# Designing an antibody Fv against the penicillinase repressor

An arginine on one helix of the penicillinase repressor marks the site studied here, where loops from both chains of an antibody Fv meet. Lysines, threonines and a tyrosine lie along the same helical stretch. All structures and binding effects below are model predictions, and experiments might show something different.

Target sequence: MVCGKLEIDILNSFWNLIEENEDRDISIQDIVDDLSANGIDRAYTTIKTVMDRLTVKSILVRYKVGKKFFYKATMNRREMALDAVQSVAEQFFNGSHIEMMKFIEHECQHLLV

Starting Fv: VH: QVQLVQSGAEVKKPGSSVKVSCKASGYTEDYNNIHWVRQAPGQGLEWMGEIDVDEGIADYNQRFKGRVTITADESTSTAYMELSSLRSEDTAVYYCARVKGPSIIALAIWGQGTLVTVSS VL: DIVMTQTPLSLSVTPGQPASISCRSSQSLQDLFGKNYLHWYLQKPGQSPQLLIYEVSNRFSGVPDRFSGSGSGTDFTLKISRVEAEDVGVYYCMQNLDQPYTFGQGTKLEIK

Co-folded model of the target and the binder:
């Protein structure tokens, strides 16, 4: 699975904001502000578009409080990381997590810098 | 069903401004960004920008920054595109467009187009 | 900006014959989940653009099954299996992966 940088940046923003307050309603502007605070400046309508696309994919759920829309992630960071690991193992290691771990240990030493 | 109806054709002098309206009618509840796309005679399509009609927040193609202003009036379901400091090369048909529903993310609903002619 | 390049820019086809239009993007149009944000439009003479194909291969409502799309990443193709007189117009590919959204130059389809 090739990761779009902005999609993962948005999801990380969700997970970070939820860690601060699990019950908060998260708007598009909350994500824009959080990303900006972390040096990621993107147009509001771009972030809205990506969040709505994630909603079509059922990665986010969109809901209304009064007249305003808010979003909730359907998977936490751990759940999504596990799905990604499973996919890599299936695509390149015949489903063997052990062989994947050996590959990482052997071939990826320089990535640990 | 959503329809986009635009204001009528305009003839403008160089240096002036034009403001084109785009009224949405019918079902307008979800995914409510309005996009603006122009087409000069015999030429291709050029995306100018878009607005979240509910929040009133617009973003622009940098090629038009400083000359284009996109606004919306939520109460009338109408978006506006204003282009200032008009030049003859701004002669074009101006379209508004939007997506259709949550499952189709392409611009599926288009206004009829507004011809803006800039001549001295 | 993502540059969209169409070939050919003009196509003259005998009715009933197939047609094929290529669109290449200057960068991948694929997102995290493998979706490609490439769409095809037809603009018939004197009309607004109309959506034909969205997300590479999905025909929009009312589009005949003689239209099909394929491709991924940076290389995409629109095919018409049997061209009819009503297919005359200019075909555009378009990306909306990232702003500014961009169109190909257009391919004018004419009947011989």
């Amino acid at each position: 699975m090739v990761c779009g940088k902005l999609e993962i940046d948005i999801l990380n923003s969700f997970w970070n904001l939820i860690e601060e307050n699990e019950d908060r309603d998260i708007s598009i502007q909350d994500i824009v502000d959080d990303l900006s605070a972390n040096g990621i400046d993107r147009a509001y309508t771009t972030i809205k578009t990506v969040m709505d696309r994630l909603t079509v994919k059922s990665i986010l759920v969109r809901y209304k409080v009064g007249k305003k829309f808010f979003y909730k992630a359907t998977m936490n960071r751990r759940e999504m990381a596990l799905d990604a690991v499973q996919s890599v193992a299936e695509q390149f290691f015949n489903g063997s997590h052990i062989e994947m771990m050996k590959f990482i240990e052997h071939e990826c030493q320089h990535l640990l810098v | 069903q959503v329809q986009l109806v635009q204001s009528g054709a305009e003839v403008k002098k160089p240096g002036s401004s034009v403001k084109v309206s785009c009224k949405a009618s019918g079902y307008t509840e979800d995914y409510n960004n309005i996009h603006w796309v122009r087409q000069a005679p015999g030429q291709g399509l050029e995306w100018m920008g878009e607005i979240d009609v509910d929040e009133g927040i617009a973003d622009y193609n940098q090629r038009f920054k400083g000359r284009v202003t996109i606004t919306a009036d939520e109460s009338t379901s109408t978006a506006y595109m204003e282009l200032s400091s008009l030049r003859s090369e701004d002669t074009a048909v101006y379209y508004c467009a939007r997506v259709k529903g949550p499952s189709i993310i392409a611009l599926a609903i288009w206004g009829q187009g507004t011809l803006v002619t800039v001549s001295s | 900006d993502i540059v969209m390049t169409q070939t050919p820019l003009s196509l003259s086809v005998t009715p009933g014959q197939p047609a094929s239009i290529s669109c290449r993007s200057s960068q991948s149009l694929q997102d995290l989940f493998g979706k490609n944000y490439l769409h095809w439009y037809l603009q018939k003479p004197g009309q607004s653009p109309q959506l034909l194909i969205y997300e590479v291969s999905n025909r929009f409502s009312g589009v005949p099954d003689r239209f099909s799309g394929s491709g991924s990443g940076t290389d995409f193709t629109l095919k018409i299996s049997r061209v009819e007189a009503e297919d005359v117009g200019v075909y555009y590919c378009m990306q909306n992966l990232d702003q500014p959204y961009t169109f190909g130059q257009g391919t004018k389809l004419e009947i011989k």

Numbering is sequential along each chain, with no antibody scheme. Antibody residues are always marked heavy or light, and all others belong to the target. Each variant is compared with the parent, the best design so far.

## 1. Heavy P102→I + light L97→F

Heavy P102 in CDR-H3 only grazes V56, as light L97 in CDR-L3 does R53. Computed binding goes up, and this variant becomes the parent.

Heavy I102 rests against target D52 and T55, and heavy D30 gains a backbone hydrogen bond to R62. Light F97 still hardly reaches R53. Replacing the proline may let the loop settle better, though neither change is tested alone.

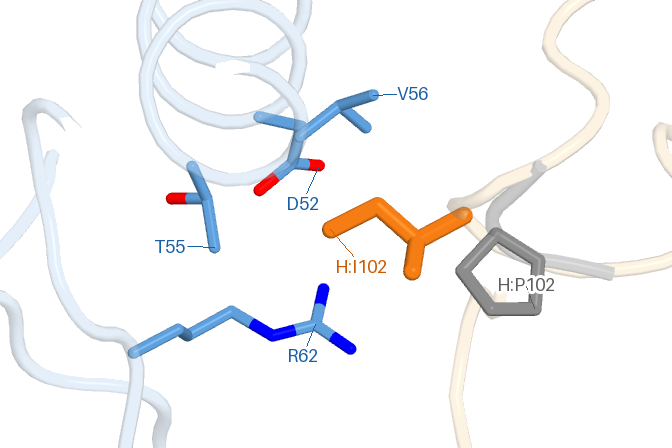
Heavy P102→I near target D52, T55, V56 and R62, with the old side chain gray, the new one orange and target residues blue. Dashes in these pictures mark polar contacts in a single prediction; only those that persist from model to model count as bonds in the text.

## 2. Heavy E29→Y + light D98→L

Heavy E29 in CDR-H1 brushes K64 and F69, while light D98 in CDR-L3 forms a salt bridge with R42. The pair is computed to be unfavorable, so the parent stays.

Heavy Y29 finds no steady partner, and light L98 trades the salt bridge for contact with C3. Hydrogen bonds from CDR-H1 to K48 and R62 also disappear. The new nonpolar contact probably cannot repay these polar losses.

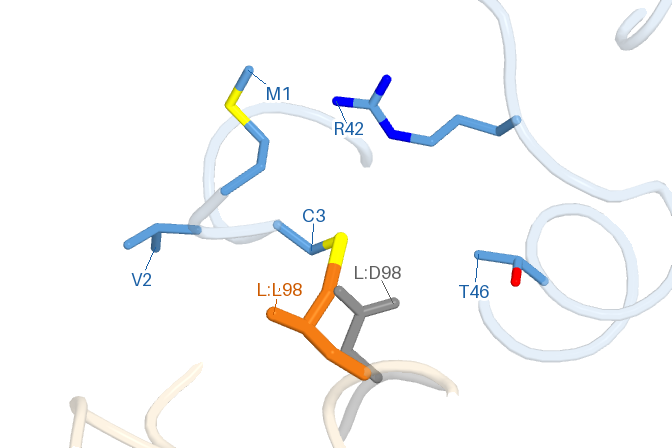
Light D98→L with target C3, R42 and T46.

## 3. Heavy D30→E + heavy N33→W

In CDR-H1, heavy D30 has a backbone hydrogen bond to R62, and heavy N33 lies against K48 and hydrogen-bonds to it. Computed binding goes down sharply, and both changes are dropped.

The complex cannot be modelled reliably, so there are no new contacts to interpret. One possibility is that tryptophan is too bulky for the polar space beside K48.

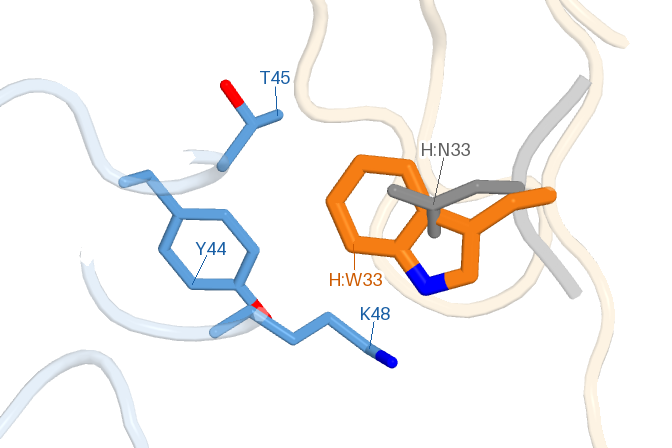
Heavy N33→W with target Y44, T45 and K48.

## 4. Heavy E29→D + heavy D52→E

Heavy E29 sits at the fringe of K64 and F69. Heavy D52 in CDR-H2 touches Y44 and K48, with a hydrogen bond to the first and a salt bridge to the second. The computed effect is unfavorable, and the parent is kept.

Heavy D29 gains a salt bridge with K64. Heavy E52 still touches its neighbors but loses both polar bonds, and heavy N32 loses its hydrogen bond to K48. The longer acid likely disturbs the arrangement around this lysine despite keeping the charge.

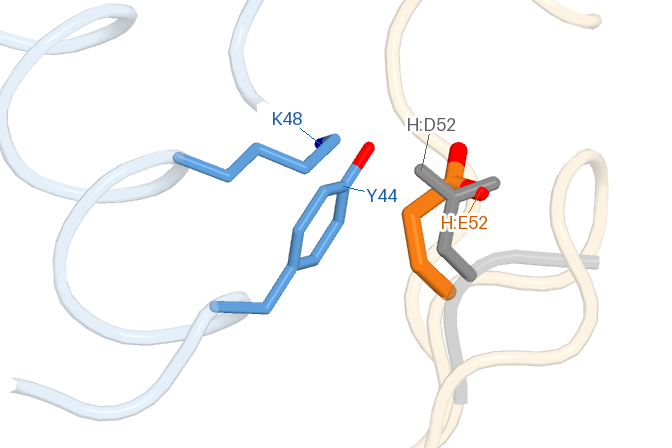
Heavy D52→E with target Y44 and K48.

## 5. Heavy D52→W + heavy S103→M

Heavy D52 links Y44 and K48, whereas heavy S103 in CDR-H3 scarcely meets V56. This variant is computed to be strongly unfavorable and is set aside.

No dependable placement of the antibody emerges, so contacts cannot explain the result. Putting a large neutral ring in place of the acid paired with K48 is a plausible cause.

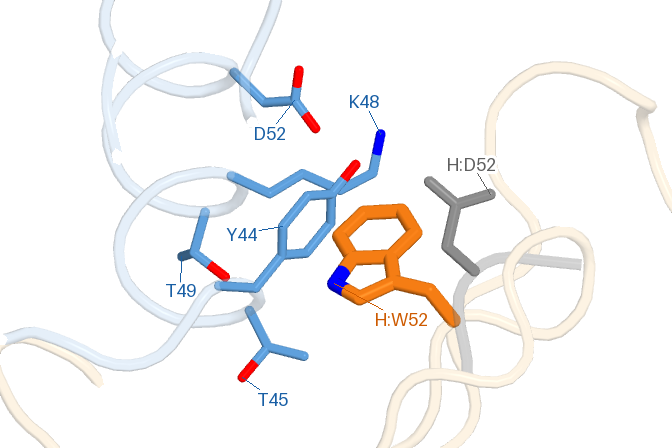
Heavy D52→W with target Y44, T45, K48 and T49.

## 6. Heavy Y31→E + heavy I105→M

Heavy Y31 in CDR-H1 skims K48, T49, target D52 and R62. Heavy I105 in CDR-H3 leans on R53. Computed binding goes up, and both changes are carried forward.

Heavy M105 spreads across target T49, D52 and R53. Heavy E31 sits near the like charge of target D52, and heavy D52 loses its hydrogen bond to Y44. The flexible methionine may cover the helix well enough to outweigh those costs, although its share is not isolated.

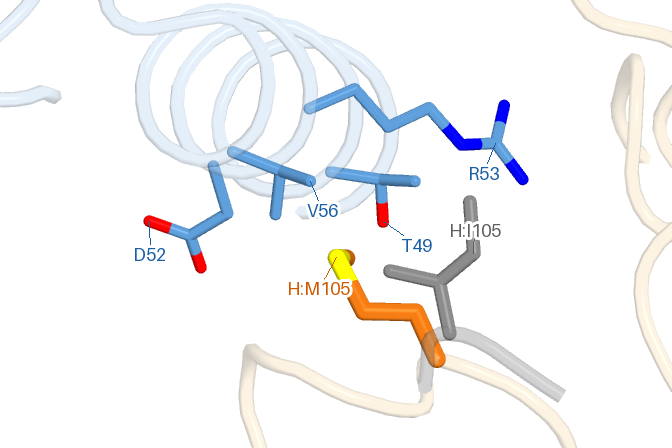
Heavy I105→M with target T49, D52, R53 and V56.

## 7. Heavy I102→W + light Y37→A

Heavy I102 contacts target D52 and T55. Light Y37 in CDR-L1 lies against R53 and hydrogen-bonds to K57. Computed binding falls a long way, leaving the parent in place.

Heavy W102 reaches T55 and R62, but light A37 retains only a faint touch on R53. A framework salt bridge from heavy E74 to K67 is lost too. Removing the ring that supports R53 is a likely cause, and the tryptophan's bulk may contribute.

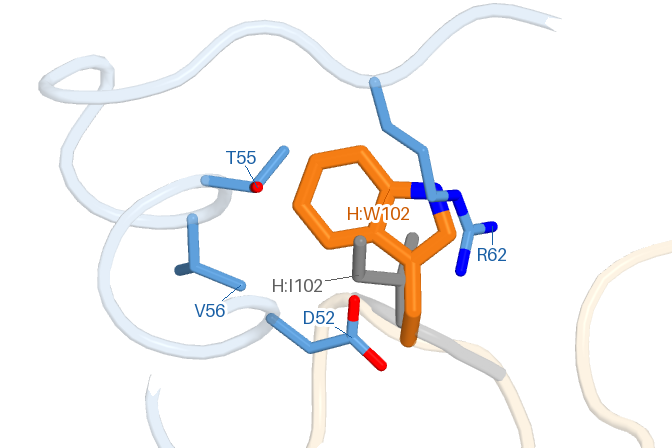
Heavy I102→W with target D52, T55, V56 and R62.

## 8. Heavy E55→S + light L32→Q

Heavy E55 in CDR-H2 makes glancing contact with Y44 and K68. Light L32 in CDR-L1 covers E7 and I8, with a backbone hydrogen bond to E7. The changes are computed to be unfavorable and are not kept.

Heavy S55 meets Y44, while light Q32 shifts to V2 and C3. Light F33 also loses L54, and heavy M105 loses T49. A long polar side chain may suit the surface near I8 poorly and unsettle the loop.

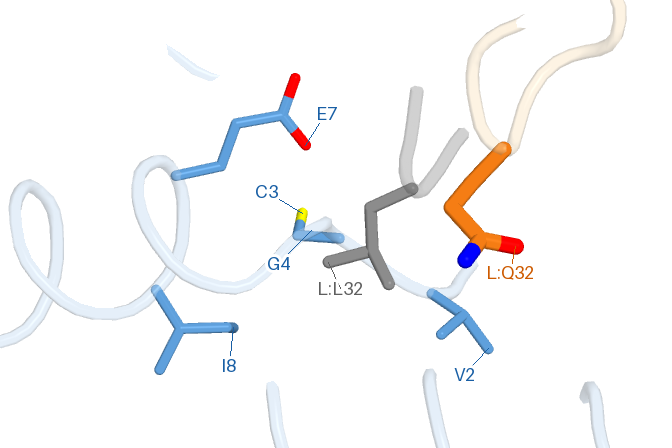
Light L32→Q with target V2, C3, E7 and I8.

## 9. Heavy E55→W + heavy D59→F

Heavy E55 is marginal to Y44 and K68. Heavy D59, also in CDR-H2, sits against A43 and T45 and hydrogen-bonds to the backbone and side chain of T45. Computed binding goes down steeply, so the parent stands.

Heavy W55 lies on Y44 and K68. Heavy F59 keeps its neighbors but cannot make the hydrogen bonds. Aspartate is a good acceptor for exposed backbone amides near a helix start, and added aromatic surface probably cannot replace it.

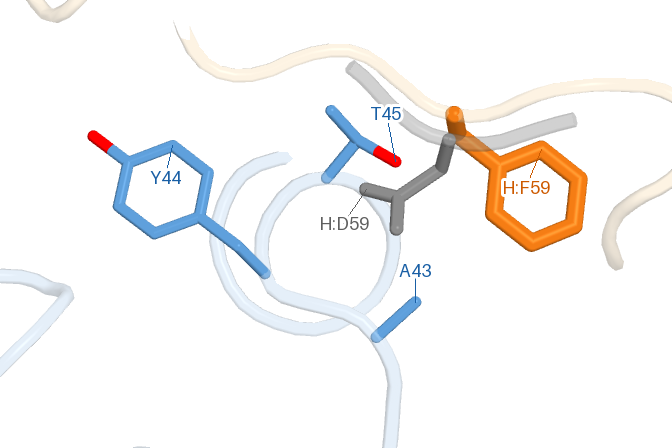
Heavy D59→F with target A43, Y44 and T45.

## 10. Heavy N33→E + heavy D52→W

Both residues hold K48, heavy N33 by a hydrogen bond and heavy D52 by a salt bridge, and the latter also touches Y44. The combination is computed to be highly unfavorable and is discarded.

Heavy E33 and heavy E31 now form salt bridges with K48, and heavy W52 contacts K48 and F69. Hydrogen bonds from heavy N32 to K48 and heavy D30 to R62 vanish. This suggests that supplying charge from other positions does not replace the original fit around K48.

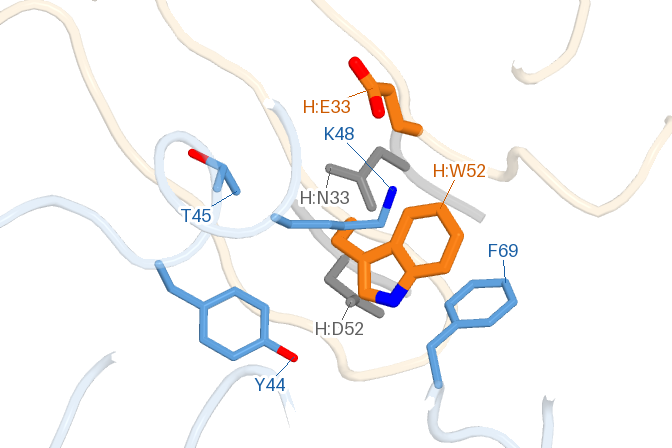
Heavy N33→E + heavy D52→W with target Y44, T45, K48 and F69.

## 11. Heavy D30→W + heavy I102→K

Heavy D30 meets R62 through a backbone hydrogen bond, and heavy I102 rests on target D52 and T55. Computed binding is about level, and the parent is retained.

Heavy W30 keeps the backbone bond and adds contact with target D52, T55 and R62. Heavy K102 lies along T55 and V56, while heavy M105 exchanges T49 for V56. These positions seem tolerant, though opposing effects could cancel.

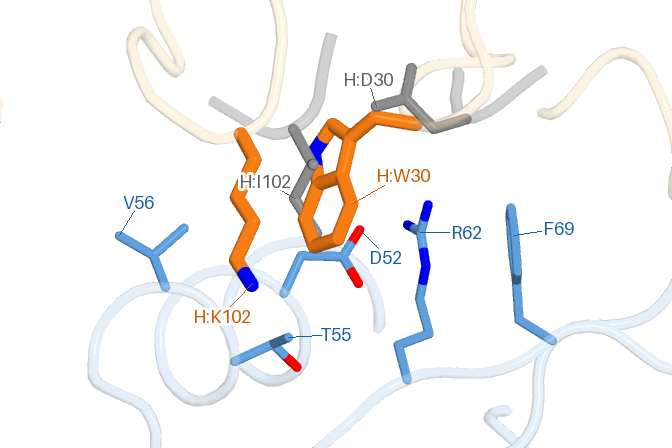
Heavy D30→W + heavy I102→K with target D52, T55, V56 and R62.

## 12. Light K35→T + light N96→D

Light K35 in CDR-L1 lies against K57. Light N96 in CDR-L3 holds R53 through backbone and side-chain hydrogen bonds. The pair is computed to be favorable and gives the new parent.

Light T35 hydrogen-bonds to K57, and light D96 forms a salt bridge with R53 while keeping the backbone bond. Heavy I102 gains contact with R62, and heavy M105 with V56. Removing a positive charge and adding a negative one probably suits this basic patch, but the credit cannot be divided.

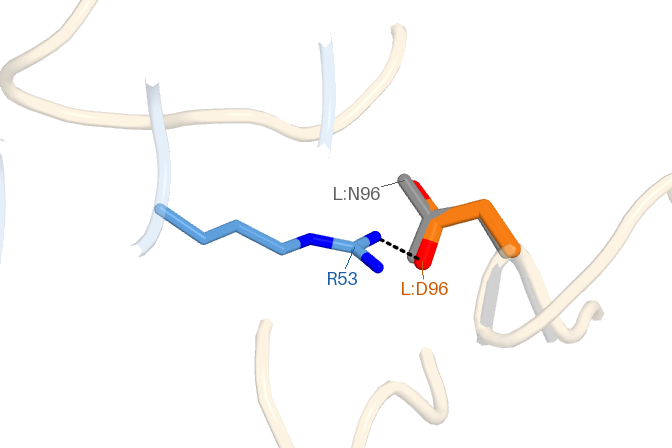
Light N96→D with target R53.

## 13. Heavy Y27→E + light L32→T

Heavy Y27 in CDR-H1 has no lasting contact with the target, and light L32 covers E7 and I8. Computed binding hardly moves, so neither change is adopted.

Heavy E27 likewise finds no partner. Light T32 keeps both neighbors and adds a hydrogen bond to E7. A compact side chain that stays on this patch appears sufficient.

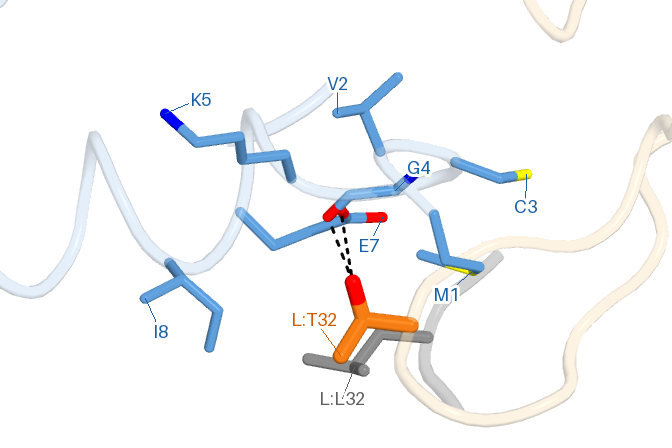
Light L32→T with target G4, E7 and I8.

## 14. Heavy I57→L + light Y37→R

Heavy I57 in CDR-H2 rests on Y44, while light Y37 supports R53 and hydrogen-bonds to K57. Computed binding goes down by a large margin, and the parent remains.

Heavy L57 still touches Y44. Light R37 loses the bond to K57 and places a positive charge beside R53. Repulsion there is a likelier explanation than the mild change on the heavy chain.

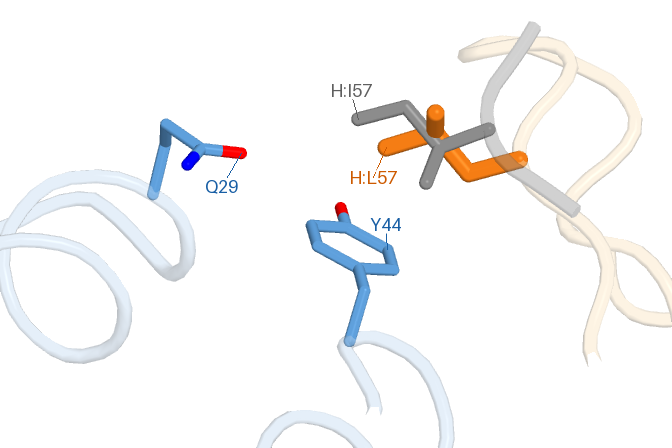
Heavy I57→L with target Q29 and Y44.

## 15. Heavy I102→E + light L32→V

Heavy I102 now contacts target D52 and R62, and light L32 sits on E7 and I8. The variant is computed to be roughly neutral and is not taken forward.

Heavy E102 merely brushes V56, while light V32 covers G4, E7 and I8. The isoleucine's contacts may be worth little, unless the valine makes up for their loss.

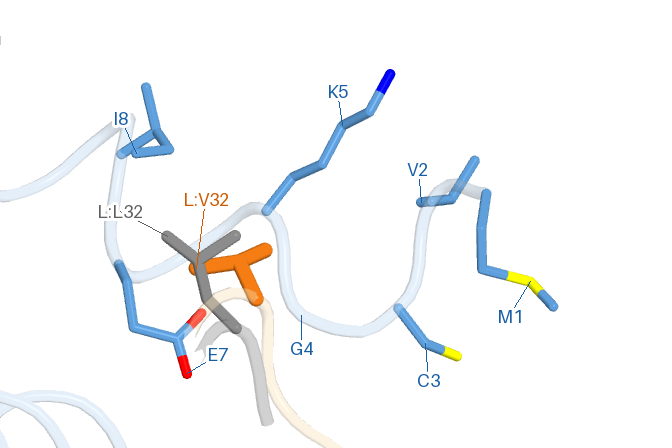
Light L32→V with target G4, E7 and I8.

## 16. Heavy D30→S + light F33→I

Heavy D30 has its backbone hydrogen bond to R62. Light F33 in CDR-L1 nestles among E7, L54, K57 and I59. Computed binding goes down, and the parent is unchanged.

Heavy S30 preserves the backbone bond, but light I33 reaches only K57 and I59. Isoleucine probably fills this partly hydrophobic patch less completely than the aromatic ring.

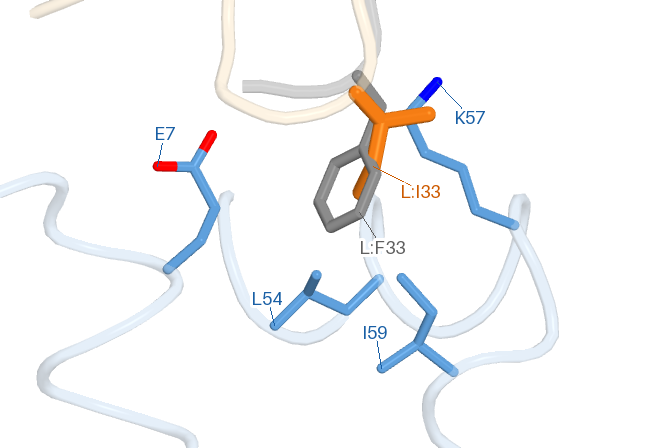
Light F33→I with target E7, L54, K57 and I59.

## 17. Heavy I102→L + light Y37→F

Heavy I102 touches target D52 and R62. Light Y37 offers its ring to R53 and a hydrogen bond to K57. Computed binding stays about the same, and the parent is kept.

Heavy L102 contacts target D52, V56 and R62. Light F37 remains against R53 without the bond to K57. Alongside the alanine and arginine variants, this suggests that the ring matters more than its hydroxyl.

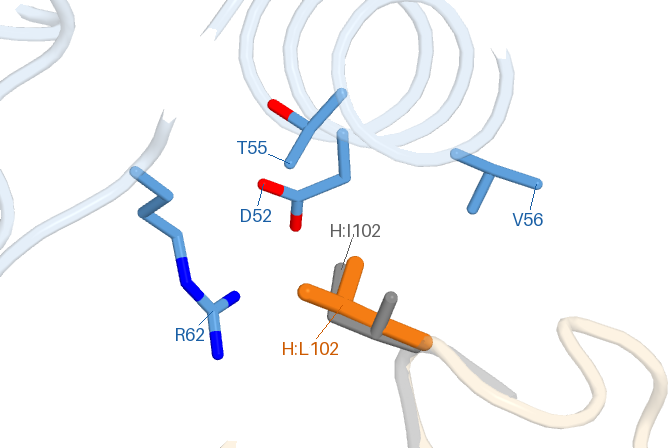
Heavy I102→L with target D52, T55, V56 and R62.

## The resulting design

Variant 12 is the best overall. It carries heavy Y31→E + heavy P102→I + heavy I105→M + light K35→T + light N96→D + light L97→F. Its computed binding is far better than that of the starting Fv, and its interface is predicted with confidence.

Final Fv: VH: QVQLVQSGAEVKKPGSSVKVSCKASGYTEDENNIHWVRQAPGQGLEWMGEIDVDEGIADYNQRFKGRVTITADESTSTAYMELSSLRSEDTAVYYCARVKGISIMALAIWGQGTLVTVSS VL: DIVMTQTPLSLSVTPGQPASISCRSSQSLQDLFGTNYLHWYLQKPGQSPQLLIYEVSNRFSGVPDRFSGSGSGTDFTLKISRVEAEDVGVYYCMQDFDQPYTFGQGTKLEIK

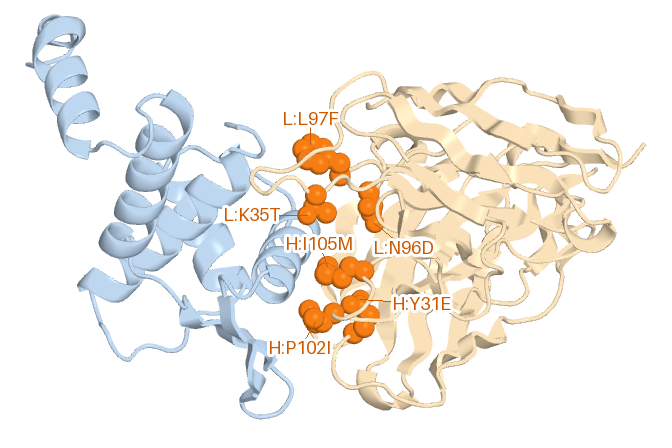
The whole final complex, with the target pale blue, the antibody pale orange and side chains that differ from the start as orange spheres.

## What this target wants from a binder

The predictions favor short acidic and polar side chains placed precisely against a basic surface. Heavy D52, heavy N32 and heavy N33 surround K48, and heavy D59 bonds to T45 and the nearby backbone. Light D96 pairs with R53 and light D98 with R42, while light T35 hydrogen-bonds to K57.

They also favor an aromatic ring at light 37 against R53, another at light 33 beside L54 and I59, and a flexible nonpolar side chain at heavy 105 along the helix. Light 32 accepts leucine, valine or threonine. Heavy 102 tolerates isoleucine, leucine, lysine or glutamate.

The changes to avoid, according to the predictions, are larger side chains at heavy 33 and heavy 52, hydrophobic replacements for heavy D59 or light D98, loss of either of those CDR-L1 rings, and positive charge beside R53. Every variant changes two positions, so these preferences for single positions remain inferences.